# Nanobody substitutions at the surface of TeaD

The starting design was a 124-residue nanobody modelled against TeaD, a bacterial TRAP-T-associated universal stress protein.

Target sequence: MRRVLVAFDGSEPSKKALEKVIKFSQKNSSIFVLYVIDEGEIKWPSRIDISLIWSGNIDELEKNMLEIHKEYANRILKQAESIAKKNKRKVKTICEIGFPPDKIVEVAERLKCDLIAVGSTSRLAFEFILGSVAQKVVLKSKIPVLVVKQS

Starting nanobody: QVQLQESGGGLVQAGGSLRLSCATSTHILSKHNMAWFRQAPGKEREFVAVLSWTGGSTDYANSVKNRFTISRDNAKNTVYLQMNSLKPEDTAVYYCAASIYTGLVRDPEDYDNWGQGTQVTVSS

In silico complex, binder last:
Amino acid sequence: MRRVLVAFDGSEPSKKALEKVIKFSQKNSSIFVLYVIDEGEIKWPSRIDISLIWSGNIDELEKNMLEIHKEYANRILKQAESIAKKNKRKVKTICEIGFPPDKIVEVAERLKCDLIAVGSTSRLAFEFILGSVAQKVVLKSKIPVLVVKQS
Amino acid sequence: QVQLQESGGGLVQAGGSLRLSCATSTHILSKHNMAWFRQAPGKEREFVAVLSWTGGSTDYANSVKNRFTISRDNAKNTVYLQMNSLKPEDTAVYYCAASIYTGLVRDPEDYDNWGQGTQVTVSS
């Protein structure tokens, strides 16, 4: 039985990773697609300045920023569903908030995945360069990690 | 820990209306699709309605479409099921549920958090 987590952000490397997983997965495999909203991108643009001017709730400002990121995440994950549908495959999409490498490993363990798939960002034909998230996933994960290169 | 709590059930005459509430947390509401299921005596739990985690999409069982409306109030951390034109066959225990999956899923097995249920009884 195969349970695969694909880290997905809508980039070409992540789309290739998803396509590869769909291509070689058995029909009865479970494919999970995860987008992580990076917590550092939604927290406190400047909480000191906001506190001095804004007499209201800083939590309310963070909720507005989060809603924008959630709408983007939803659009990205619908792209993943569309890719899967074109290949007559169903996927289950998930959105988390936090530090992407940690959440990718955490969700894969929670869902009892036996493989994590990530895309690479290598631009050099002879030099493989992992993106920061992929590097940290490879280092942190006890679950096998498939790195899908762009061809 | 109880993270979802339904209320608002009761006895109502056919043709009447009732609004169910599901109290939840900001954490659950911000990250989960929220759904209502129901279970009549001797039957399996069936899907009623789902509201996407973003609040922008809904789906309904055919048997309740145009009569029931799922909604939420983020300020009160509450999900509602407005039930209009109630029929005796709507009699069931109604459950609120939450799913980590962002697609609008209808299968009870895709929901990982459940309330205790509230009884709705529709008399003839």
């Amino acid at each position: 039985m195969r349970r695969v987590l694909v880290a997905f952000d809508g980039s070409e490397p992540s789309k290739k990773a998803l396509e590869k997983v769909i291509k070689f997965s058995q029909k009865n495999s479970s494919i999970f697609v995860l987008y992580v909203i990076d917590e550092g991108e939604i927290k406190w643009p400047s909480r000191i300045d906001i506190s001095l001017i804004w007499s209201g709730n800083i939590d309310e400002l963070e909720k507005n920023m989060l809603e924008i990121h959630k709408e983007y995440a939803n659009r990205i994950l619908k792209q993943a569903e569309s890719i899967a549908k074109k290949n007559k495959r169903k996927v289950k999409t998930i959105c988390e908030i936090g530090f992407p490498p940690d959440k990718i490993v955490e969700v894969a363990e929670r869902l009892k995945c036996d493989l994590i798939a990530v895309g690479s960002t290598s631009r050099l034909a002879f030099e493989f360069i992992l993106g920061s998230v992929a590097q940290k996933v490879v280092l942190k994960s006890k679950i096998p990690v498939l790195v899908v290169k762009q061809s | 820990q109880v993270q979802l709590q339904e209320s608002g059930g009761g006895l109502v005459q056919a043709g009447g209306s009732l609004r169910l509430s599901c109290a939840t947390s900001t954490h659950i509401l911000s990250k989960h699709n929220m759904a209502w299921f129901r279970q009549a005596p001797g039957k399996e739990r069936e899907f009623v309605a789902v509201l996407s985690w973003t609040g922008g999409s809904t789906d309904y069982a055919n048997s309740v479409k145009n009569r029931f409306t799922i909604s939420r109030d983020n300020a009160k951390n509450t999900v509602y099921l407005q039930m209009n034109s109630l029929k005796p066959e709507d009699t069931a225990v109604y459950y609120c549920a939450a799913s980590i999956y962002t697609g609008l899923v209808r299968d009870p097995e895709d929901y990982d958090n459940w309330g205790q249920g509230t009884q709705v009884t529709v008399s003839s």

Numbering runs sequentially along each chain rather than following an antibody scheme. All structures and binding effects here came from computation, not experiment.

The nanobody sat across a helix and a neighboring strand of TeaD. In CDR1, the Ser30 backbone hydrogen-bonded to target Lys70, and Lys31 formed a salt bridge with target Glu96. In CDR2, Trp53 and Thr54 lay against the helix. In CDR3, Tyr101 and Thr102 followed the strand, while Asp110 paired with target Lys92. Each mutant was compared with the parent, meaning the best design up to that point.

## The helix face and the strand beside it

The first mutant combined W53F and Y101N. Trp53 had rested on target Lys70, Ala73, Asn74 and Cys95, and Tyr101 on target Phe32, Lys92 and Ile94. The pair was predicted to be harmless but no improvement, so the parent stayed. Phe53 lost Ala73 but made a backbone hydrogen bond to Lys70, Asn101 kept only Lys92, and binder Lys31 settled against Glu96. Gains and losses may have cancelled.

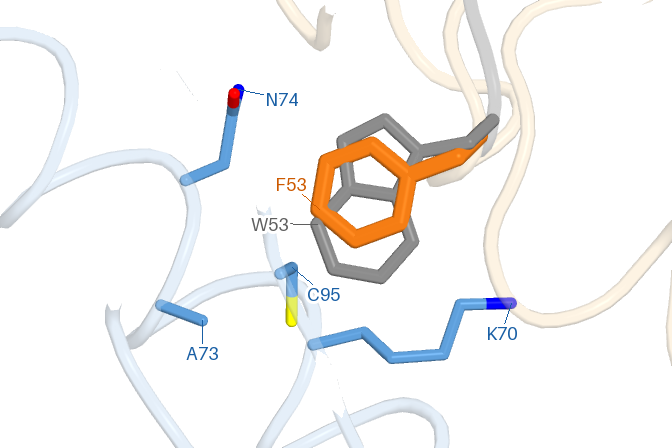
W53F beside target Lys70, Ala73, Asn74 and Cys95, with the old side chain gray, the new one orange and target residues blue. In every panel, a dashed line is a polar contact in that particular model; the description keeps to bonds found in a majority of the models.

T54I and Y101F replaced a threonine touching target Asn74 and the tyrosine over Phe32, Lys92 and Ile94. This mutant came out ahead in the prediction and became the parent. Ile54 added target Cys95, while Phe101 kept the tyrosine's partners and, along with binder Ile100, reached target Leu111. Both substitutions removed a hydroxyl, and broader nonpolar contact probably outweighed the loss of Ser30's hydrogen bond and Trp53's contact with Ala73.

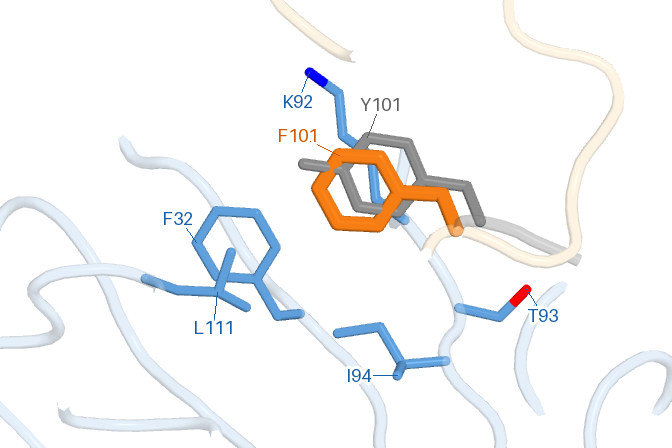
Y101F with target Phe32, Lys92, Thr93, Ile94 and Leu111.

W53E and I54Y changed the neighbors covering target Cys95, where Trp53 also touched Lys70 and Ile54 touched Asn74. The result was a poorer predicted binder. Glu53 formed a salt bridge with Lys70 but left Cys95, and Tyr54 spanned Lys70, Asn74 and Cys95. An exposed charge pair may have been a poor trade for the tryptophan's broad surface.

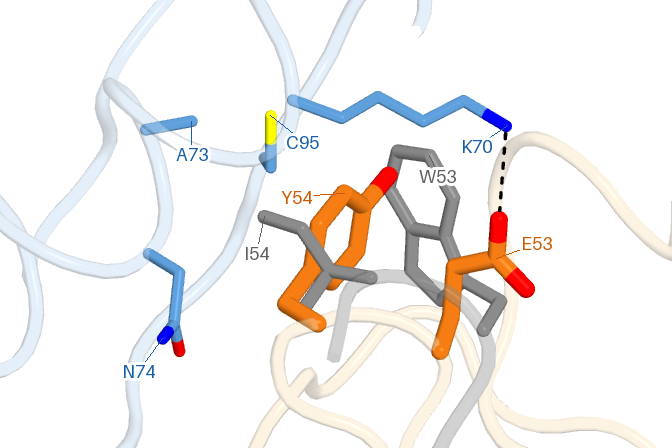
I54Y and W53E with target Lys70, Ala73, Asn74 and Cys95.

## The strand edge and nearby charges

K31R and T102L came next. Lys31 had paired with target Glu96 while lying near the like charge of Lys103. Thr102 had hydrogen-bonded to target Thr93 through both side chain and backbone, and touched Ile94 and Cys95. The predicted effect was positive, and both substitutions were carried forward. Arg31 bridged to target Glu39 instead, Trp53 gained target Ile97, and Leu102 retained only the backbone bond. The new salt bridge may have helped, but neither substitution was tested alone.

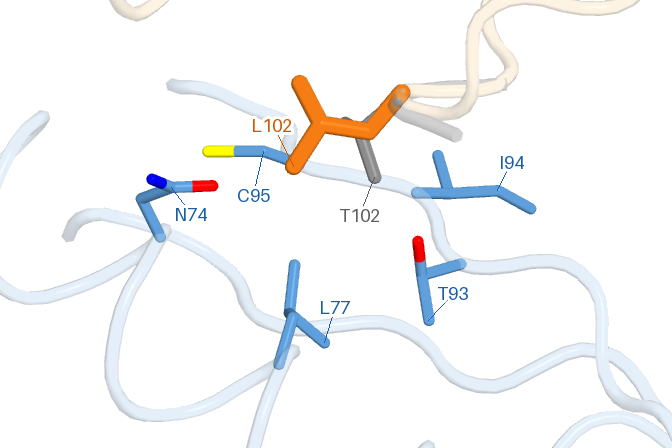
T102L with target Asn74, Leu77, Thr93, Ile94 and Cys95.

F101L and L102F swapped the ring lying on target Phe32, Lys92, Ile94 and Leu111 with the leucine whose backbone bonded to Thr93. The swap was computed to be strongly unfavorable. The nanobody could not be placed reliably on the target, so no contacts were available to explain why.

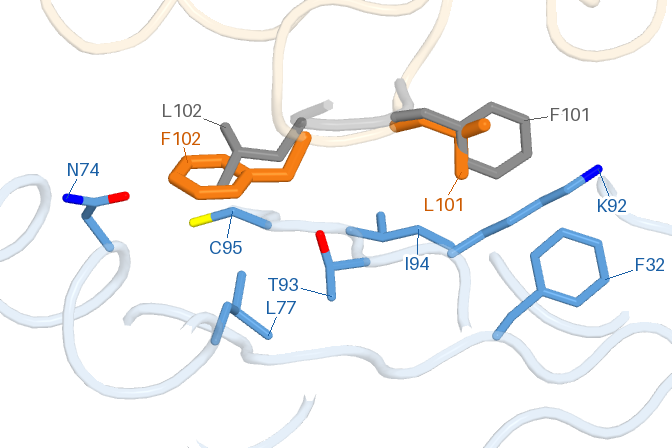
F101L and L102F with target Phe32, Leu77, Lys92, Thr93, Ile94 and Cys95.

## CDR2 against the helix, with its flanking loops

Another mutant carried L29S, R31N and I54T. Leu29 had no lasting contact with TeaD, Arg31 paired with target Glu39, and Ile54 lay on target Lys70, Asn74 and Cys95. It fell far behind in the prediction. Ser29 stayed clear of the target, Asn31 touched Ile97 without replacing the salt bridge, and Thr54 disengaged. Losing both the charge pair and the helix packing was a plausible cause.

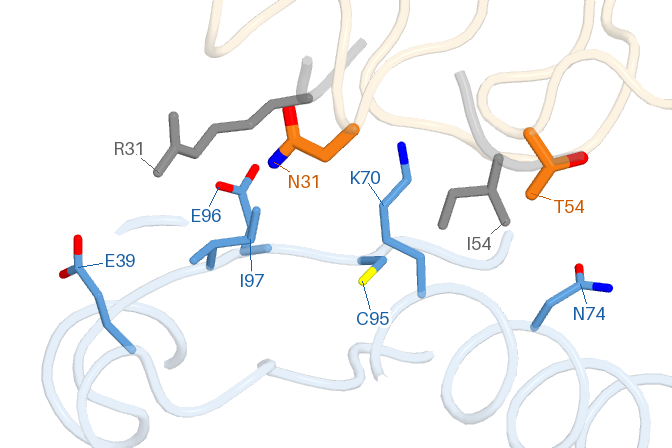
R31N and I54T with target Glu39, Lys70, Asn74, Cys95 and Ile97.

I54Q, L102F and D112Q altered the isoleucine on the helix, the leucine bonded to target Thr93, and an aspartate paired with target Arg110. Together they were predicted to be very harmful. Gln54 hydrogen-bonded to the Lys70 backbone but left Asn74 and Cys95, Gln112 only grazed target Leu111, and binder Arg72 came near the like-charged Lys70. Phe102 kept the backbone bond and spread over target Asn74, Leu77, Thr93 and Cys95, which apparently could not offset the other changes.

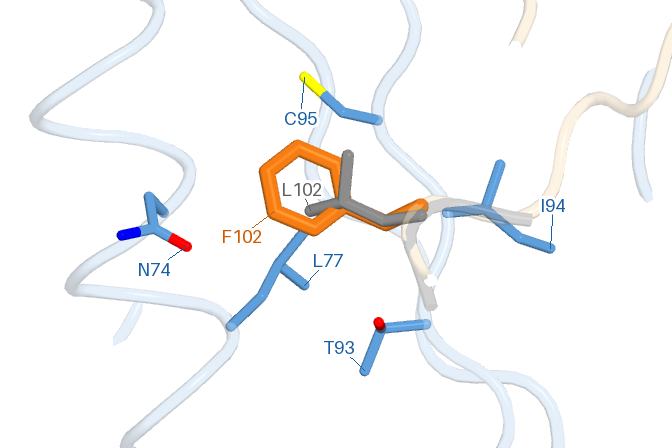
L102F with target Asn74, Leu77, Thr93, Ile94 and Cys95.

I54K and G103R put positive charges in place of Ile54, on target Lys70, Asn74 and Cys95, and Gly103, which only brushed Thr93. This was a much poorer predicted binder. Lys54 and Arg103 formed salt bridges with target Glu71 and Glu81, respectively, but position 54 lost its packing and Trp53 left Cys95 and Ile97. Solvent-exposed salt bridges often contribute little, and these probably did not repay the lost cover.

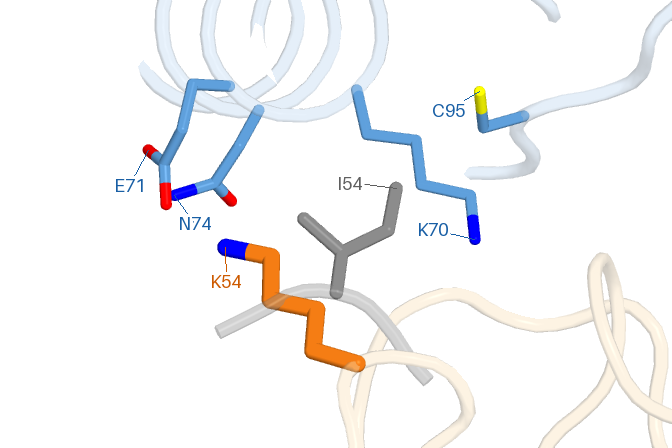
I54K with target Lys70, Glu71, Asn74 and Cys95.

H32W and W53Q replaced a histidine that skimmed target Arg110 and the tryptophan on target Lys70, Cys95 and Ile97. The predicted effect was strongly negative. Trp32 lay against Arg110, but Gln53 made only glancing contact, and binder Ile54 slipped off Lys70 and Cys95. This suggested that the ring at 53 also helped seat its neighbor.

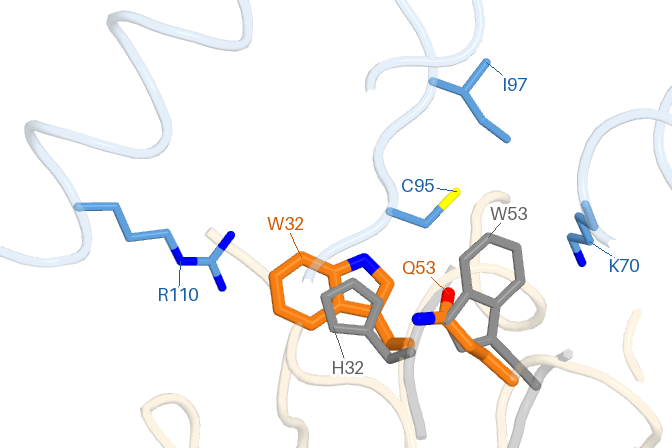
W53Q and H32W with target Lys70, Cys95, Ile97 and Arg110.

## The nonpolar patches and their rims

I54V and F101L shrank the side chain on target Lys70, Asn74 and Cys95 and the one on target Phe32, Lys92, Ile94 and Leu111. The prediction put this mutant well behind the parent. Val54 no longer reached Cys95, Leu101 missed Leu111, and binder Arg72 approached Lys70. Both replacements were still hydrophobic, so size and shape seemed to matter too.

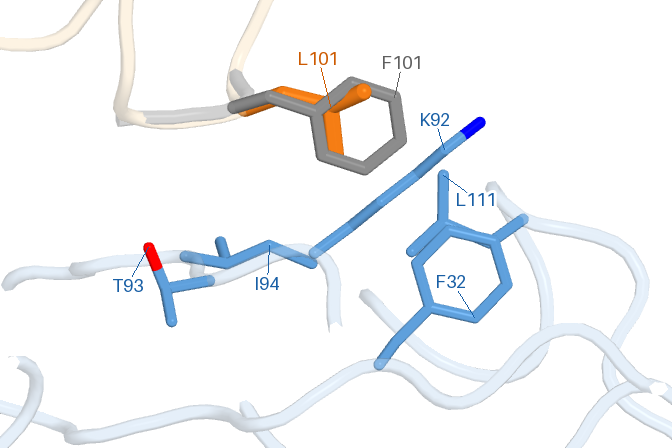
F101L with target Phe32, Lys92, Thr93, Ile94 and Leu111.

S30M, I54T and D110F changed a serine lightly touching target Lys70 and Ile97, the isoleucine on the helix, and the aspartate paired with target Lys92. The combination was computed to be highly unfavorable. No dependable bound arrangement emerged, leaving the cause open, although the mutant lacked both the isoleucine and the acid.

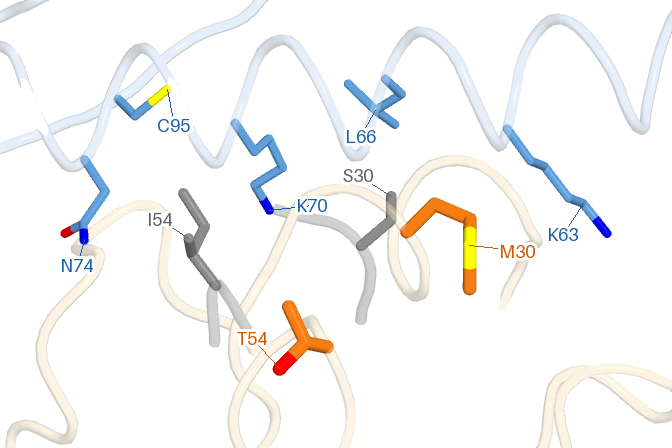
S30M and I54T with target Lys63, Leu66, Lys70, Asn74 and Cys95.

I28T, G55E and V105L all fell at positions without persistent target contact. The set was predicted to be helpful, and this mutant became the parent. Thr28 and Leu105 remained out of contact, whereas Glu55 lay against target Asn74, hydrogen-bonded to it and formed a salt bridge with Lys78. Binder Leu102 also settled onto Thr93 and Ile94. Glu55 was the likeliest contributor, since it added polar contacts without displacing Ile54, but its effect was not isolated.

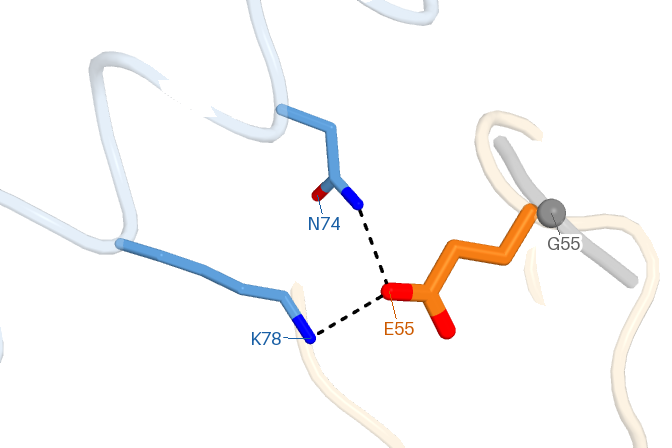
G55E with target Asn74 and Lys78.

## The helix rim and the CDR3 contacts

E55G and L102T restored starting residues, removing the glutamate on target Asn74 and Lys78 and the leucine along target Thr93, Ile94 and Cys95. The mutant came out behind in the prediction. Gly55 scarcely met Asn74, and binder Ile54 lost Lys70, while Thr102 regained its side-chain hydrogen bonds to Thr93. Those bonds apparently did not make up for the reduced contact with the helix.

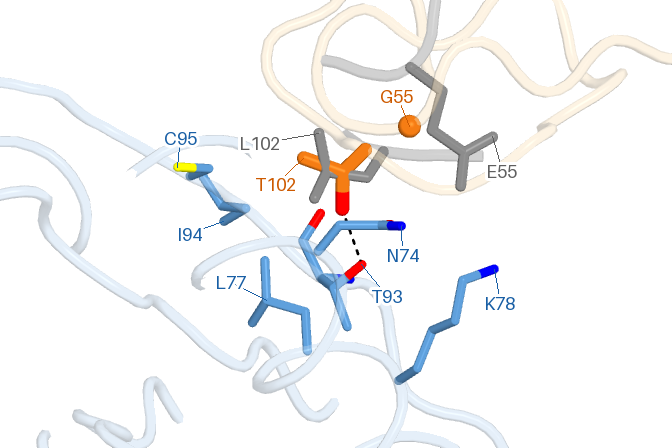
L102T and E55G with target Asn74, Lys78, Thr93, Ile94 and Cys95.

I54V and F101L were then applied to the Glu55 parent, where the old residues still covered target Lys70, Asn74 and Cys95 and target Phe32, Lys92, Ile94 and Leu111. The predicted effect was large and negative. Val54 held only Lys70, Leu101 again fell short of Leu111, and binder Arg72 again neared Lys70. The glutamate did not seem able to compensate for smaller side chains.

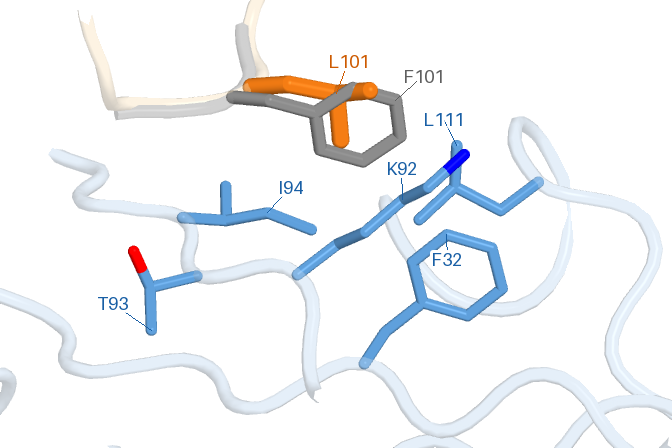
F101L with target Phe32, Lys92, Thr93, Ile94 and Leu111.

W53P and E55G replaced the tryptophan that touched target Cys95 and Lys70, with a backbone hydrogen bond to the latter, and the glutamate on Asn74 and Lys78. A far poorer predicted binder resulted. Pro53 only brushed Lys70, Gly55 made no lasting contact, and binder Ile54 left Cys95. Proline offers neither a large ring nor a backbone NH, and it may also have distorted the loop.

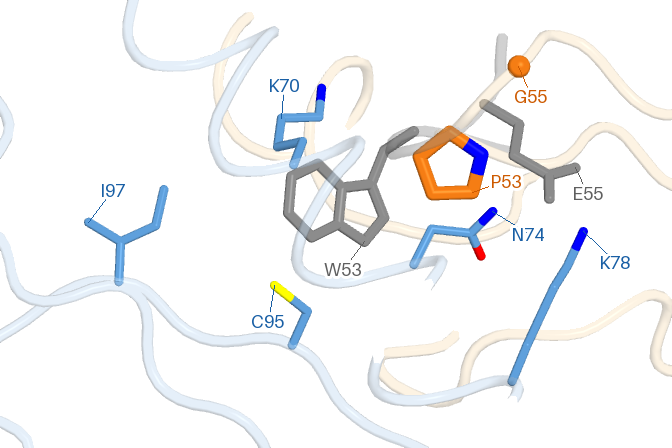
W53P and E55G with target Lys70, Asn74, Lys78, Cys95 and Ile97.

I100F and D110L changed an isoleucine on target Ile94 and Leu111 and the aspartate bridging to target Lys92. They were predicted to be severely harmful. Phe100 kept the isoleucine's partners and added target Arg110, while Leu110 touched Lys92 without balancing its charge. The missing salt bridge was the more obvious liability, though crowding by the ring could not be excluded.

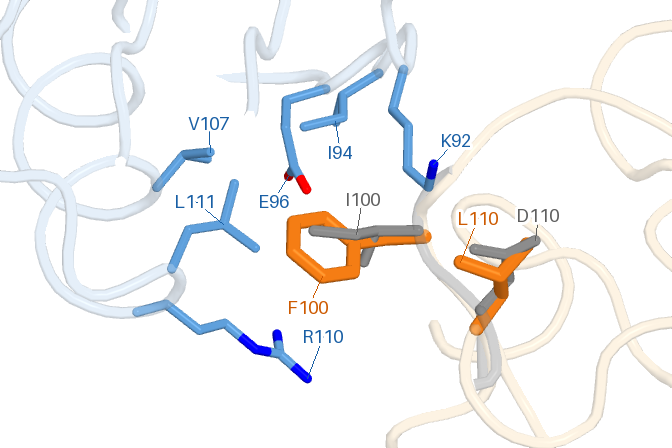
I100F and D110L with target Lys92, Ile94, Arg110 and Leu111.

I54T and E55G took away the isoleucine on target Lys70, Asn74 and Cys95 and the glutamate on Asn74 and Lys78. This mutant landed far behind in the prediction. Thr54 hydrogen-bonded to Asn74 and still touched Cys95 but lost Lys70, and Gly55 merely skimmed Glu71 and Asn74. The new hydrogen bonds were probably no match for the lost packing and salt bridge.

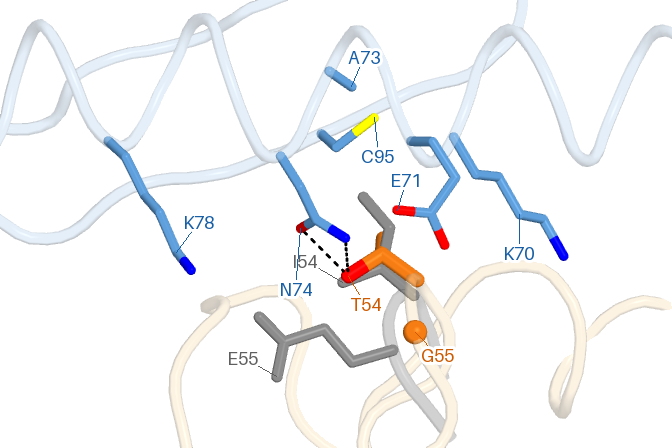
I54T and E55G with target Lys70, Glu71, Asn74, Lys78 and Cys95.

## The whole interface

The best design carried I28T, K31R, T54I, G55E, Y101F, T102L and V105L. It was a far better predicted binder than the start, with a confidently modelled interface.

Final nanobody: QVQLQESGGGLVQAGGSLRLSCATSTHTLSRHNMAWFRQAPGKEREFVAVLSWIEGSTDYANSVKNRFTISRDNAKNTVYLQMNSLKPEDTAVYYCAASIFLGLLRDPEDYDNWGQGTQVTVSS

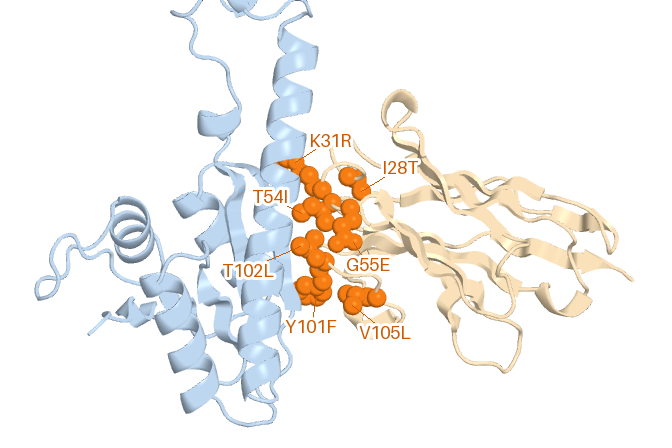
The final complex, with the target pale blue, the binder pale orange and side chains that differ from the start as orange spheres.

Because substitutions always came in groups, preferences at individual positions remained inferences. Against target Lys70, Asn74 and Cys95, the predictions favored an aromatic residue at binder position 53 and isoleucine at 54. Along the strand, they favored Ile100 and Phe101 over the patch of target Phe32, Ile94 and Leu111, and Leu102 with its backbone bonded to target Thr93. The need for a ring at 101 was less certain, since asparagine was tolerated in an early mutant.

Around this nonpolar center, the predictions favored complementary charges: binder Arg31 for target Glu39, Glu55 for target Lys78, and Asp110 for target Lys92. They disfavored mutants with smaller, polar or charged replacements for Ile54, a nonaromatic residue at 53, leucine at 101, or a hydrophobic residue in place of Asp110. New salt bridges and hydrogen bonds tended to be favored when they supplemented the central packing, and not when they came at its expense.